# Editing an antibody against a UBA domain-containing protein

The target is a UBA domain-containing protein from Pentapetalae, possibly just one domain of it. Its site spans helices and a connecting loop, mixing hydrophobic and charged side chains.

Target: MSRQTSPGSSGDPIADKYITSGLNRDAVPLAVANFGDNPTKVREFADHYTRLRDMGFSSNAVGEALLMFDNDTEKALAYLLNNSS

Starting antibody Fv: VH: EVQLQESGPSLVKPSQTLSLTCSVTGDSVTSNFWSWIRKFPGNKLEYMGYINIKGDASYHPSLKSRISITRDTSKNQHYLQLSSVTTEDTATYYCANLRYFYWGEGTLVTVSA VL: DIVLTQSPATLSVTPGDSVSLSCRASQSVSKFLHWYQQKSHESPRLLIKYTSTLLSGIPSRFSGSGSGTDFTLSINSVETEDFGMYFCQQDMRIISTFGGGTKLEIK

Backbone model:
């Protein structure tokens, strides 16, 4: 389940790089898994993810919607609003 | 279609609490996030804060000590409270839904002794 | 805070002129830049969302372009109904900021 909680400990060094740079800790692993070590795509995904999370949608729903619509925040939001109730 | 209407007193004395209501029609207050924005004399706009679909509010840091945004799901309304007002809080206050990019009509609140 | 600087502050034109309004961000806002029109005694009206997406019902003479830090609202052949205030807004986060506005007025 939980593997590691130590600061700077091993895990995914690519994800740790982006998290250390200030990107959303919950978004980065998902972004790296789907886009690899691509700074532009990882940052865009993390920003879109955080924005939708701030609106109140769950972590799983946001991640799923953004991946379903290729990181298109407008389509992801429309989907989330239609399926959040 | 969503419609937003602000209501509340147009005159508030310094040091009092400014209280405004936004009435929402055409959507549920729990189905979206809802914003408060104000326009000062001289046309400067300031985003004050919002309440999200879970009912959690977030505020501009400059207002955090004196602002409260809440909602009442049974009345389909959300509210702005701004405490300890001064004449610098004189502005037109708007509620807005920025998913639809709709703004209410706005209500001018003057803070004057 | 991300500062949005709009220029010029006032733009005086004759109907039929084509104009460009500038909005410059102090740091990148990606595509999260929106343009509003506000006429006297009215609420802001959204013209363009996400840099370049023209809203339904907005005349095609309006267009938006740019990315990152430099954004432009263009009006081809200004009509008398276009005079008023224009604001840009960035919402990279939901708590956002606005530009100071450009007043488009008749020469």
């Amino acid at each position: 389940m939980s593997r590691q909680t130590s600061p700077g400990s091993s895990g995914d060094p690519i994800a740790d790089k982006y998290i250390t740079s200030g990107l959303n800790r919950d978004a980065v692993p998902l972004a790296v898994a789907n886009f690899g070590d691509n700074p532009t795509k990882v940052r865009e995904f993390a920003d879109h993810y955080t924005r939708l999370r701030d609106m109140g949608f769950s972590s799983n729903a946001v991640g799923e919607a953004l991946l379903m619509f290729d990181n298109d925040t407008e389509k992801a939001l429309a989907y989330l609003l239609n399926n959040s109730s | 279609e969503v419609q937003l209407q602000e209501s509340g007193p147009s005159l508030v004395k310094p040091s009092q609490t400014l209280s405004l209501t936004c009435s929402v029609t055409g959507d549920s207050v729990t189905s979206n996030f809802w914003s408060w924005i104000r326009k000062f004399p001289g046309n400067k706009l300031e985003y004050m804060g919002y309440i999200n679909i879970k009912g959690d509010a977030s505020y501009h840091p400059s207002l955090k000590s004196r602002i409260s945004i809440t909602r009442d799901t049974s009345k389909n309304q959300h509210y702005l409270q701004l405490s300890s007002v001064t004449t610098e809080d004189t502005a037109t206050y708007y509620c807005a839904n920025l998913r639809y990019f709709y703004w209410g009509e706005g209500t001018l609140v003057t803070v004057s002794a | 805070d991300i500062v949005l600087t709009q220029s010029p502050a006032t733009l005086s034109v004759t109907p039929g002129d084509s104009v460009s309004l500038s909005c410059r961000a102090s740091q990148s806002v990606s595509k999260f830049l929106h343009w509003y029109q506000q006429k006297s005694h009215e609420s802001p009206r959204l013209l363009i969302k996400y840099t370049s997406t023209l809203l339904s019902g907005i005349p095609s003479r309006f267009s938006g372009s740019g990315s990152g830090t430099d954004f432009t609202l263009s009006i081809n052949s200004v009509e008398t109904e276009d005079f008023g205030m224009y604001f840009c807004q960035q919402d990279m986060r939901i708590i956002s900021t606005f530009g100071g506005g450009t007043k488009l007025e008749i020469k």

HC and LC mark the antibody's heavy and light chains, each numbered sequentially. The reference is the best design so far. All structures and outcomes here are computed rather than measured, and real binding may differ.

## Round 1: HC Tyr50 to Gly

HC Tyr50, in CDR-H2, lies against target Asp54 and hydrogen-bonds to its backbone. What does removing the side chain do?

Predicted binding is stronger, and the edit is kept. Glycine makes no lasting contact, but HC Asn32 now reaches target Leu81, while HC Arg99 shifts from Leu81 toward target Arg51. Losing the ring may let the antibody settle differently, though the contacts do not clearly explain the gain.

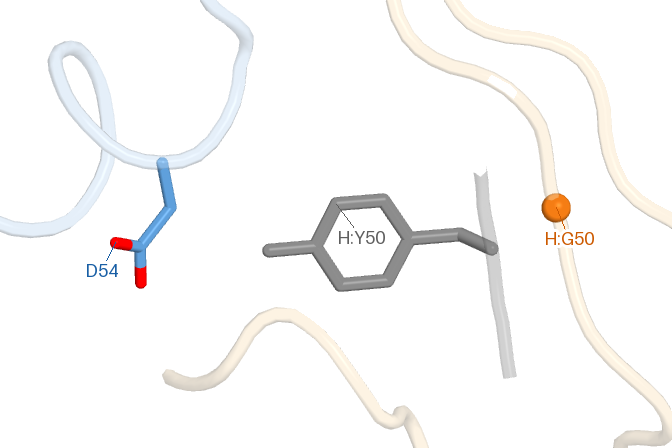
HC Tyr50 to Gly, with the old side chain gray, the new residue orange and target Asp54 blue. Dashes in these pictures mark polar contacts in a single prediction; a bond that most other predictions lack is treated as absent in the text.

## Round 2: HC Asn52 to Tyr

HC Asn52, in CDR-H2, rests on target Met55. How does an aromatic ring fare here?

The variant is a far poorer predicted binder. It has no reliable placement on the target, perhaps because tyrosine crowds the loop beside Met55.

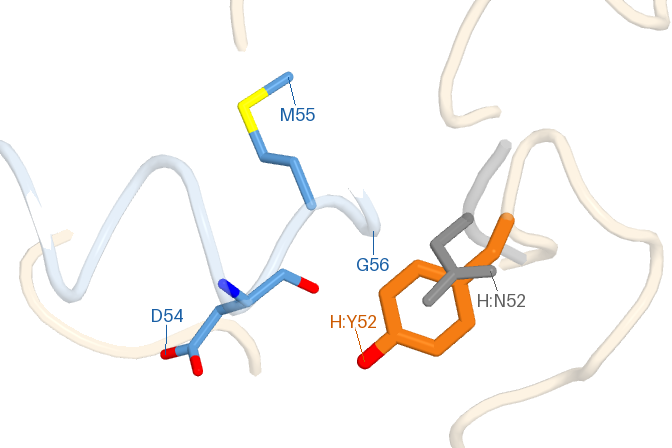
HC Asn52 to Tyr, overlaid on the earlier pose, near target Asp54, Met55 and Gly56.

## Round 3: HC Ile53 to Gly

In CDR-H2, HC Ile53 touches target Gly56 and Phe57 and shares a backbone hydrogen bond with Met55. What happens with glycine?

Predicted binding is much weaker, with no dependable pose. Glycine could still form the backbone bond, so lost packing or added flexibility is the likelier cause.

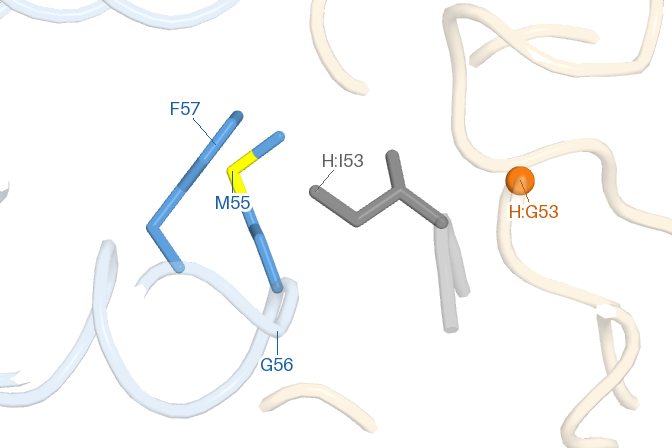
HC Ile53 to Gly, overlaid on the earlier pose, near target Met55, Gly56 and Phe57.

## Round 4: LC Asp91 to Ala

LC Asp91, in CDR-L3, meets target Arg51 through a salt bridge and a backbone hydrogen bond. What follows from making it neutral?

A much poorer predicted binder results, and its position is uncertain. Alanine cannot pair with arginine's charge, which suggests that the salt bridge is an anchor.

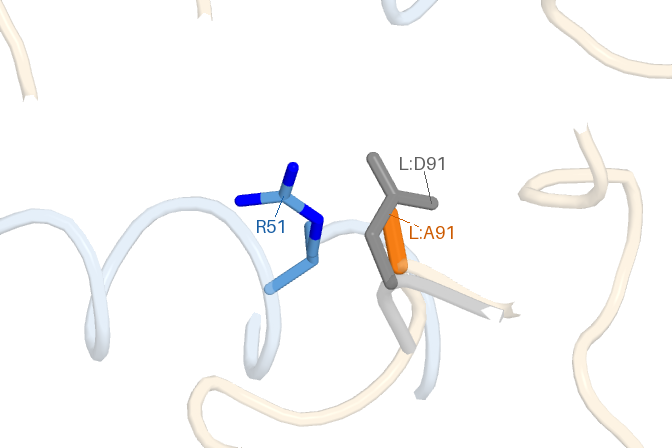
LC Asp91 to Ala beside target Arg51.

## Round 5: HC Asn52 to Asp, LC Ser30 to Arg, LC Ile94 to His

HC Asn52 contacts target Met55, LC Ser30 in CDR-L1 grazes target Asp47, and LC Ile94 in CDR-L3 leans on target Asp54. How do these edits fare together?

Predicted binding is far weaker, and no clear pose emerges. The added charges or bulk may fit badly, but no single edit can be blamed.

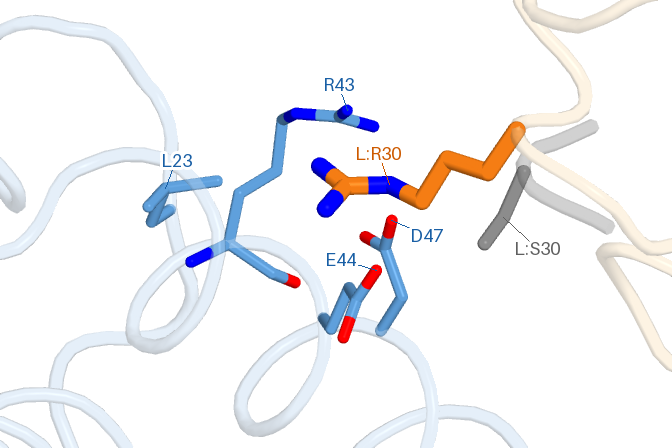
LC Ser30 to Arg, overlaid on the earlier pose, near target Leu23, Arg43, Glu44 and Asp47.

## Round 6: LC Ile94 to Val

LC Ile94 sits against target Asp54. What does trimming one carbon do?

It gives a better predicted binder, which becomes the reference. Valine still touches Asp54, while HC Asn32 leaves target Leu81. The smaller branched side chain may fit more easily, although the contacts offer no clear explanation.

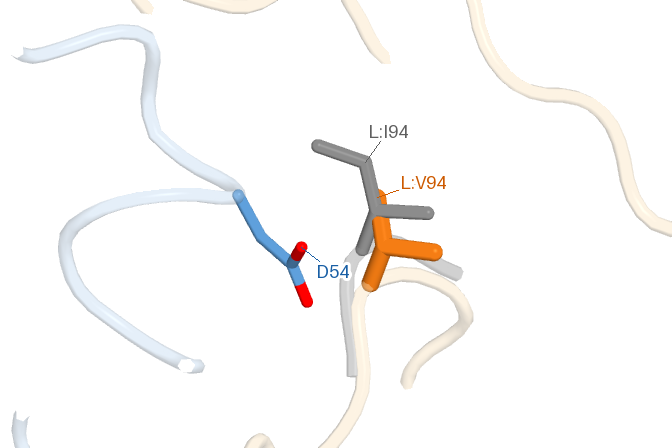
LC Ile94 to Val beside target Asp54.

## Round 7: HC Ile53 to Ser

HC Ile53 now touches target Gly56 and retains its backbone bond to Met55. How does a small polar residue compare?

Predicted binding is much weaker, leaving the pose unresolved. Like glycine, serine may be too small to support this part of the interface.

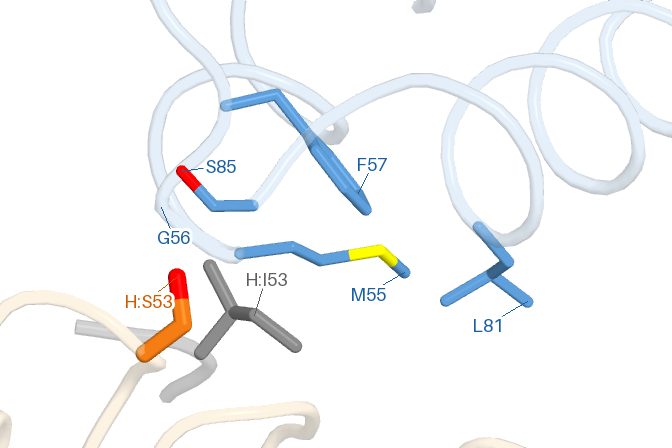
HC Ile53 to Ser near target Met55, Gly56, Phe57 and Leu81.

## Round 8: HC Ile53 to Arg

What if the same isoleucine, beside target Met55 and Gly56, gives way to a long, charged side chain?

This is a poorer predicted binder. Arginine keeps the backbone bond and lies against target Met55 and Phe57. Its long stem probably supplies packing that glycine and serine lack, while its charge may suit these hydrophobic neighbors less well.

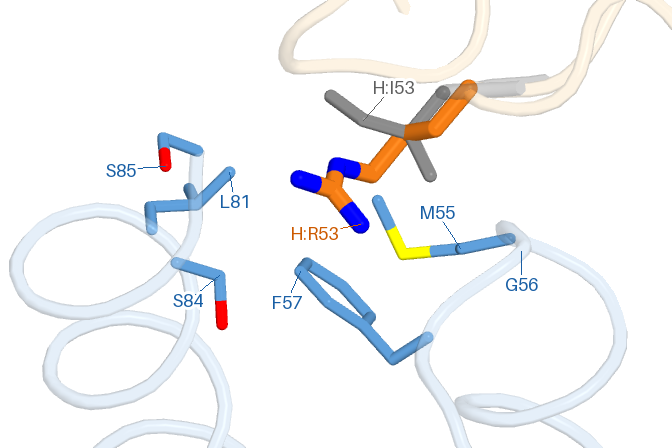
HC Ile53 to Arg near target Met55, Gly56, Phe57, Leu81 and Ser84.

## Round 9: LC Lys49 to His

LC Lys49, a framework residue, forms a salt bridge with target Glu74. What does histidine do in its place?

Predicted binding becomes far weaker, with no trustworthy pose. Histidine is shorter and mostly uncharged, so it probably cannot maintain the bridge.

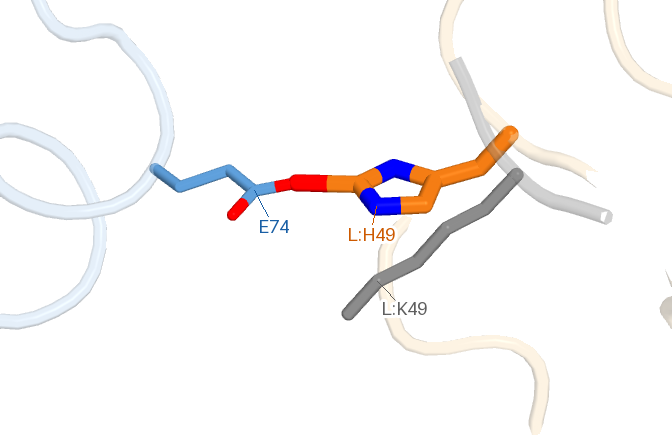
LC Lys49 to His beside target Glu74.

## Round 10: LC Lys49 to Arg

LC Lys49 offers target Glu74 a positive charge. How does another positive residue compare?

Arginine makes a poorer predicted binder, although the salt bridge survives. Charge seems to be only part of the requirement, and lysine's slimmer tip may fit better.

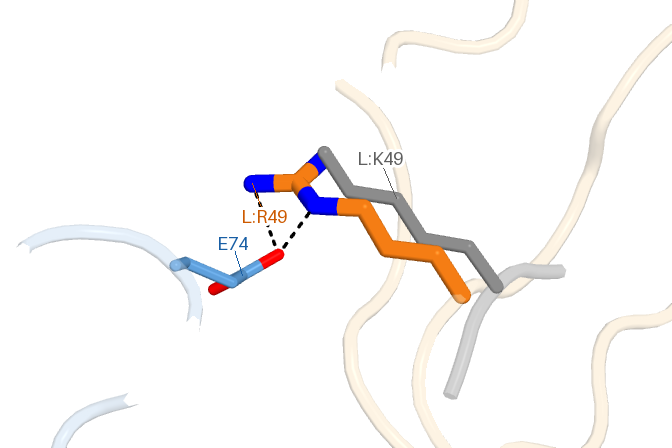
LC Lys49 to Arg beside target Glu74.

## Round 11: HC Ile53 to Asn, HC Tyr100 to Phe, LC Met92 to Phe

HC Ile53 meets target Met55 and Gly56, HC Tyr100 in CDR-H3 covers target Leu77 and Leu81, and LC Met92 in CDR-L3 touches target Asp47. What is the combined effect?

Predicted binding is far stronger, and all three edits enter the reference. HC Asn53 trades the old contacts for packing against target Leu81 and a hydrogen bond to Ser84. HC Phe100 keeps both leucines and adds target Ala78, while LC Phe92 spans target Asp47 and Arg51. Nearby, LC Ser30 and LC Lys31 gain hydrogen bonds to target Asp47 and His48, respectively.

A ring without a hydroxyl plausibly suits the hydrophobic helix face, and asparagine may reach a partner that serine cannot. The individual contributions remain unknown.

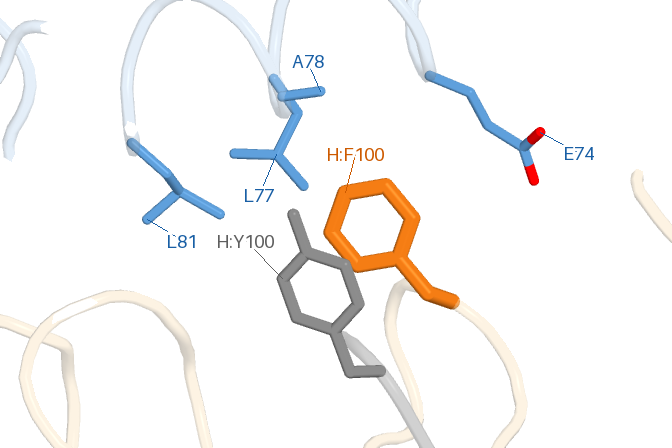
HC Tyr100 to Phe near target Glu74, Leu77, Ala78 and Leu81.

## Round 12: HC Arg99 to Gln

HC Arg99, in CDR-H3, lies on target Met55 and Leu77, close to the like charge of target Arg51. What does a neutral replacement do?

Predicted binding is about the same, so the reference stands. Glutamine keeps the packing and removes the charge, suggesting that any repulsion costs little.

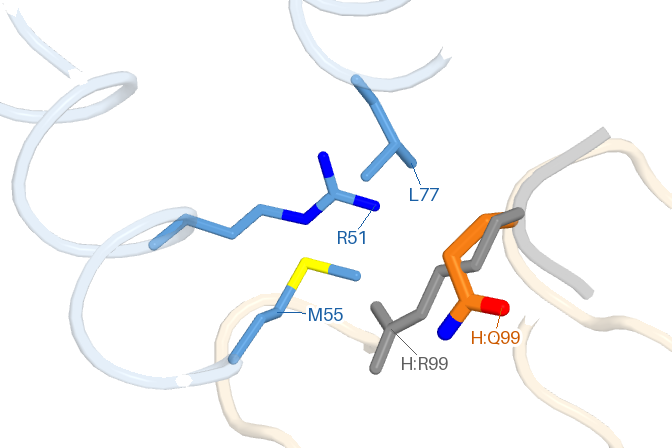
HC Arg99 to Gln near target Arg51, Met55 and Leu77.

## Round 13: LC Lys49 to His

LC Lys49 still pairs with target Glu74. How does histidine fare in the current reference?

The variant is a poorer predicted binder. Histidine only brushes Glu74, LC Tyr50 switches its hydrogen bond from Glu74 to target His48, and LC Lys31 loses His48. The lost bridge is the likely cost, perhaps cushioned this time by the contacts gained in round 11.

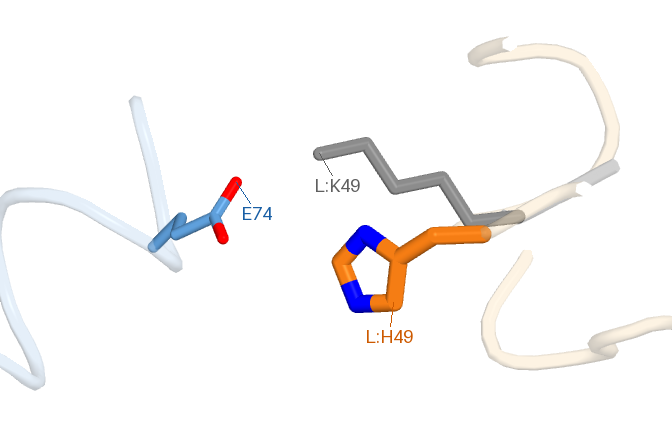
LC Lys49 to His beside target Glu74.

## Round 14: HC Phe33 to Lys

HC Phe33, in CDR-H1, nestles among target Met55, Phe57 and Leu81. What happens with lysine there?

Predicted binding is much weaker, and the antibody cannot be placed with confidence. The edit probably removes close packing and pushes a charge into a hydrophobic patch.

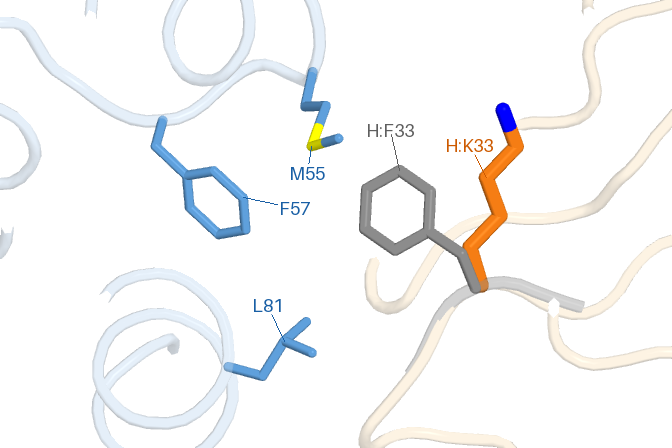
HC Phe33 to Lys, overlaid on the earlier pose, near target Met55, Phe57 and Leu81.

## Round 15: HC Phe100 to Asp, LC Tyr50 to Lys, LC Asp91 to Trp

HC Phe100 covers target Leu77, Ala78 and Leu81. LC Tyr50, in CDR-L2, touches and hydrogen-bonds to target Glu74, and LC Asp91 pairs with target Arg51. What comes of changing all three?

The result is a far poorer predicted binder. LC Lys50 gains a salt bridge to Glu74, but HC Asp100 has no stable contact and LC Trp91 keeps only the backbone bond to Arg51. HC Phe33 also loses its packing. These losses probably outweigh the new contacts, though the edits cannot be judged separately.

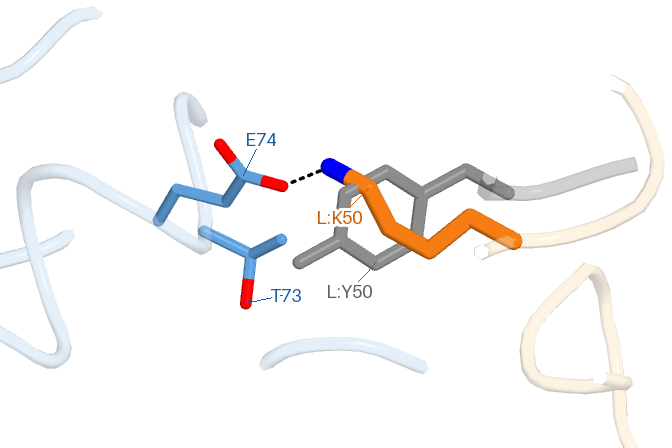
LC Tyr50 to Lys near target Thr73 and Glu74.

## What this target wants

The best design comes from round 11 and is a far better predicted binder than the start. It carries HC Tyr50 to Gly, HC Ile53 to Asn, HC Tyr100 to Phe, LC Met92 to Phe and LC Ile94 to Val.

Final design: VH: EVQLQESGPSLVKPSQTLSLTCSVTGDSVTSNFWSWIRKFPGNKLEYMGGINNKGDASYHPSLKSRISITRDTSKNQHYLQLSSVTTEDTATYYCANLRFFYWGEGTLVTVSA VL: DIVLTQSPATLSVTPGDSVSLSCRASQSVSKFLHWYQQKSHESPRLLIKYTSTLLSGIPSRFSGSGSGTDFTLSINSVETEDFGMYFCQQDFRVISTFGGGTKLEIK

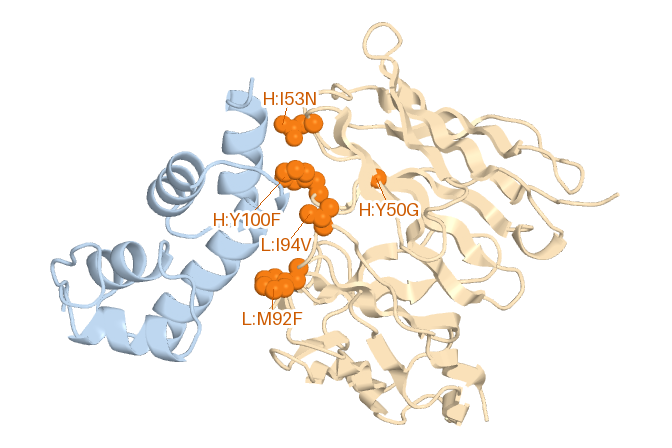
The final complex, with the target pale blue, the binder pale orange and changed side chains as orange spheres.

The predictions favor hydrophobic rings at HC 33 and HC 100, covering target Met55, Phe57, Leu77, Ala78 and Leu81. They also favor two salt bridges: LC Asp91 with target Arg51, and LC Lys49 with target Glu74.

Smaller residues are preferred at HC 50 (glycine) and LC 94 (valine), while HC 99 accepts arginine or glutamine. HC Asn53, HC Phe100 and LC Phe92 are supported as a set.

The predictions argue against charge on the hydrophobic patch, tyrosine at HC 52, and glycine, serine or arginine at HC 53. They also disfavor altering either salt bridge, even by swapping LC Lys49 for arginine.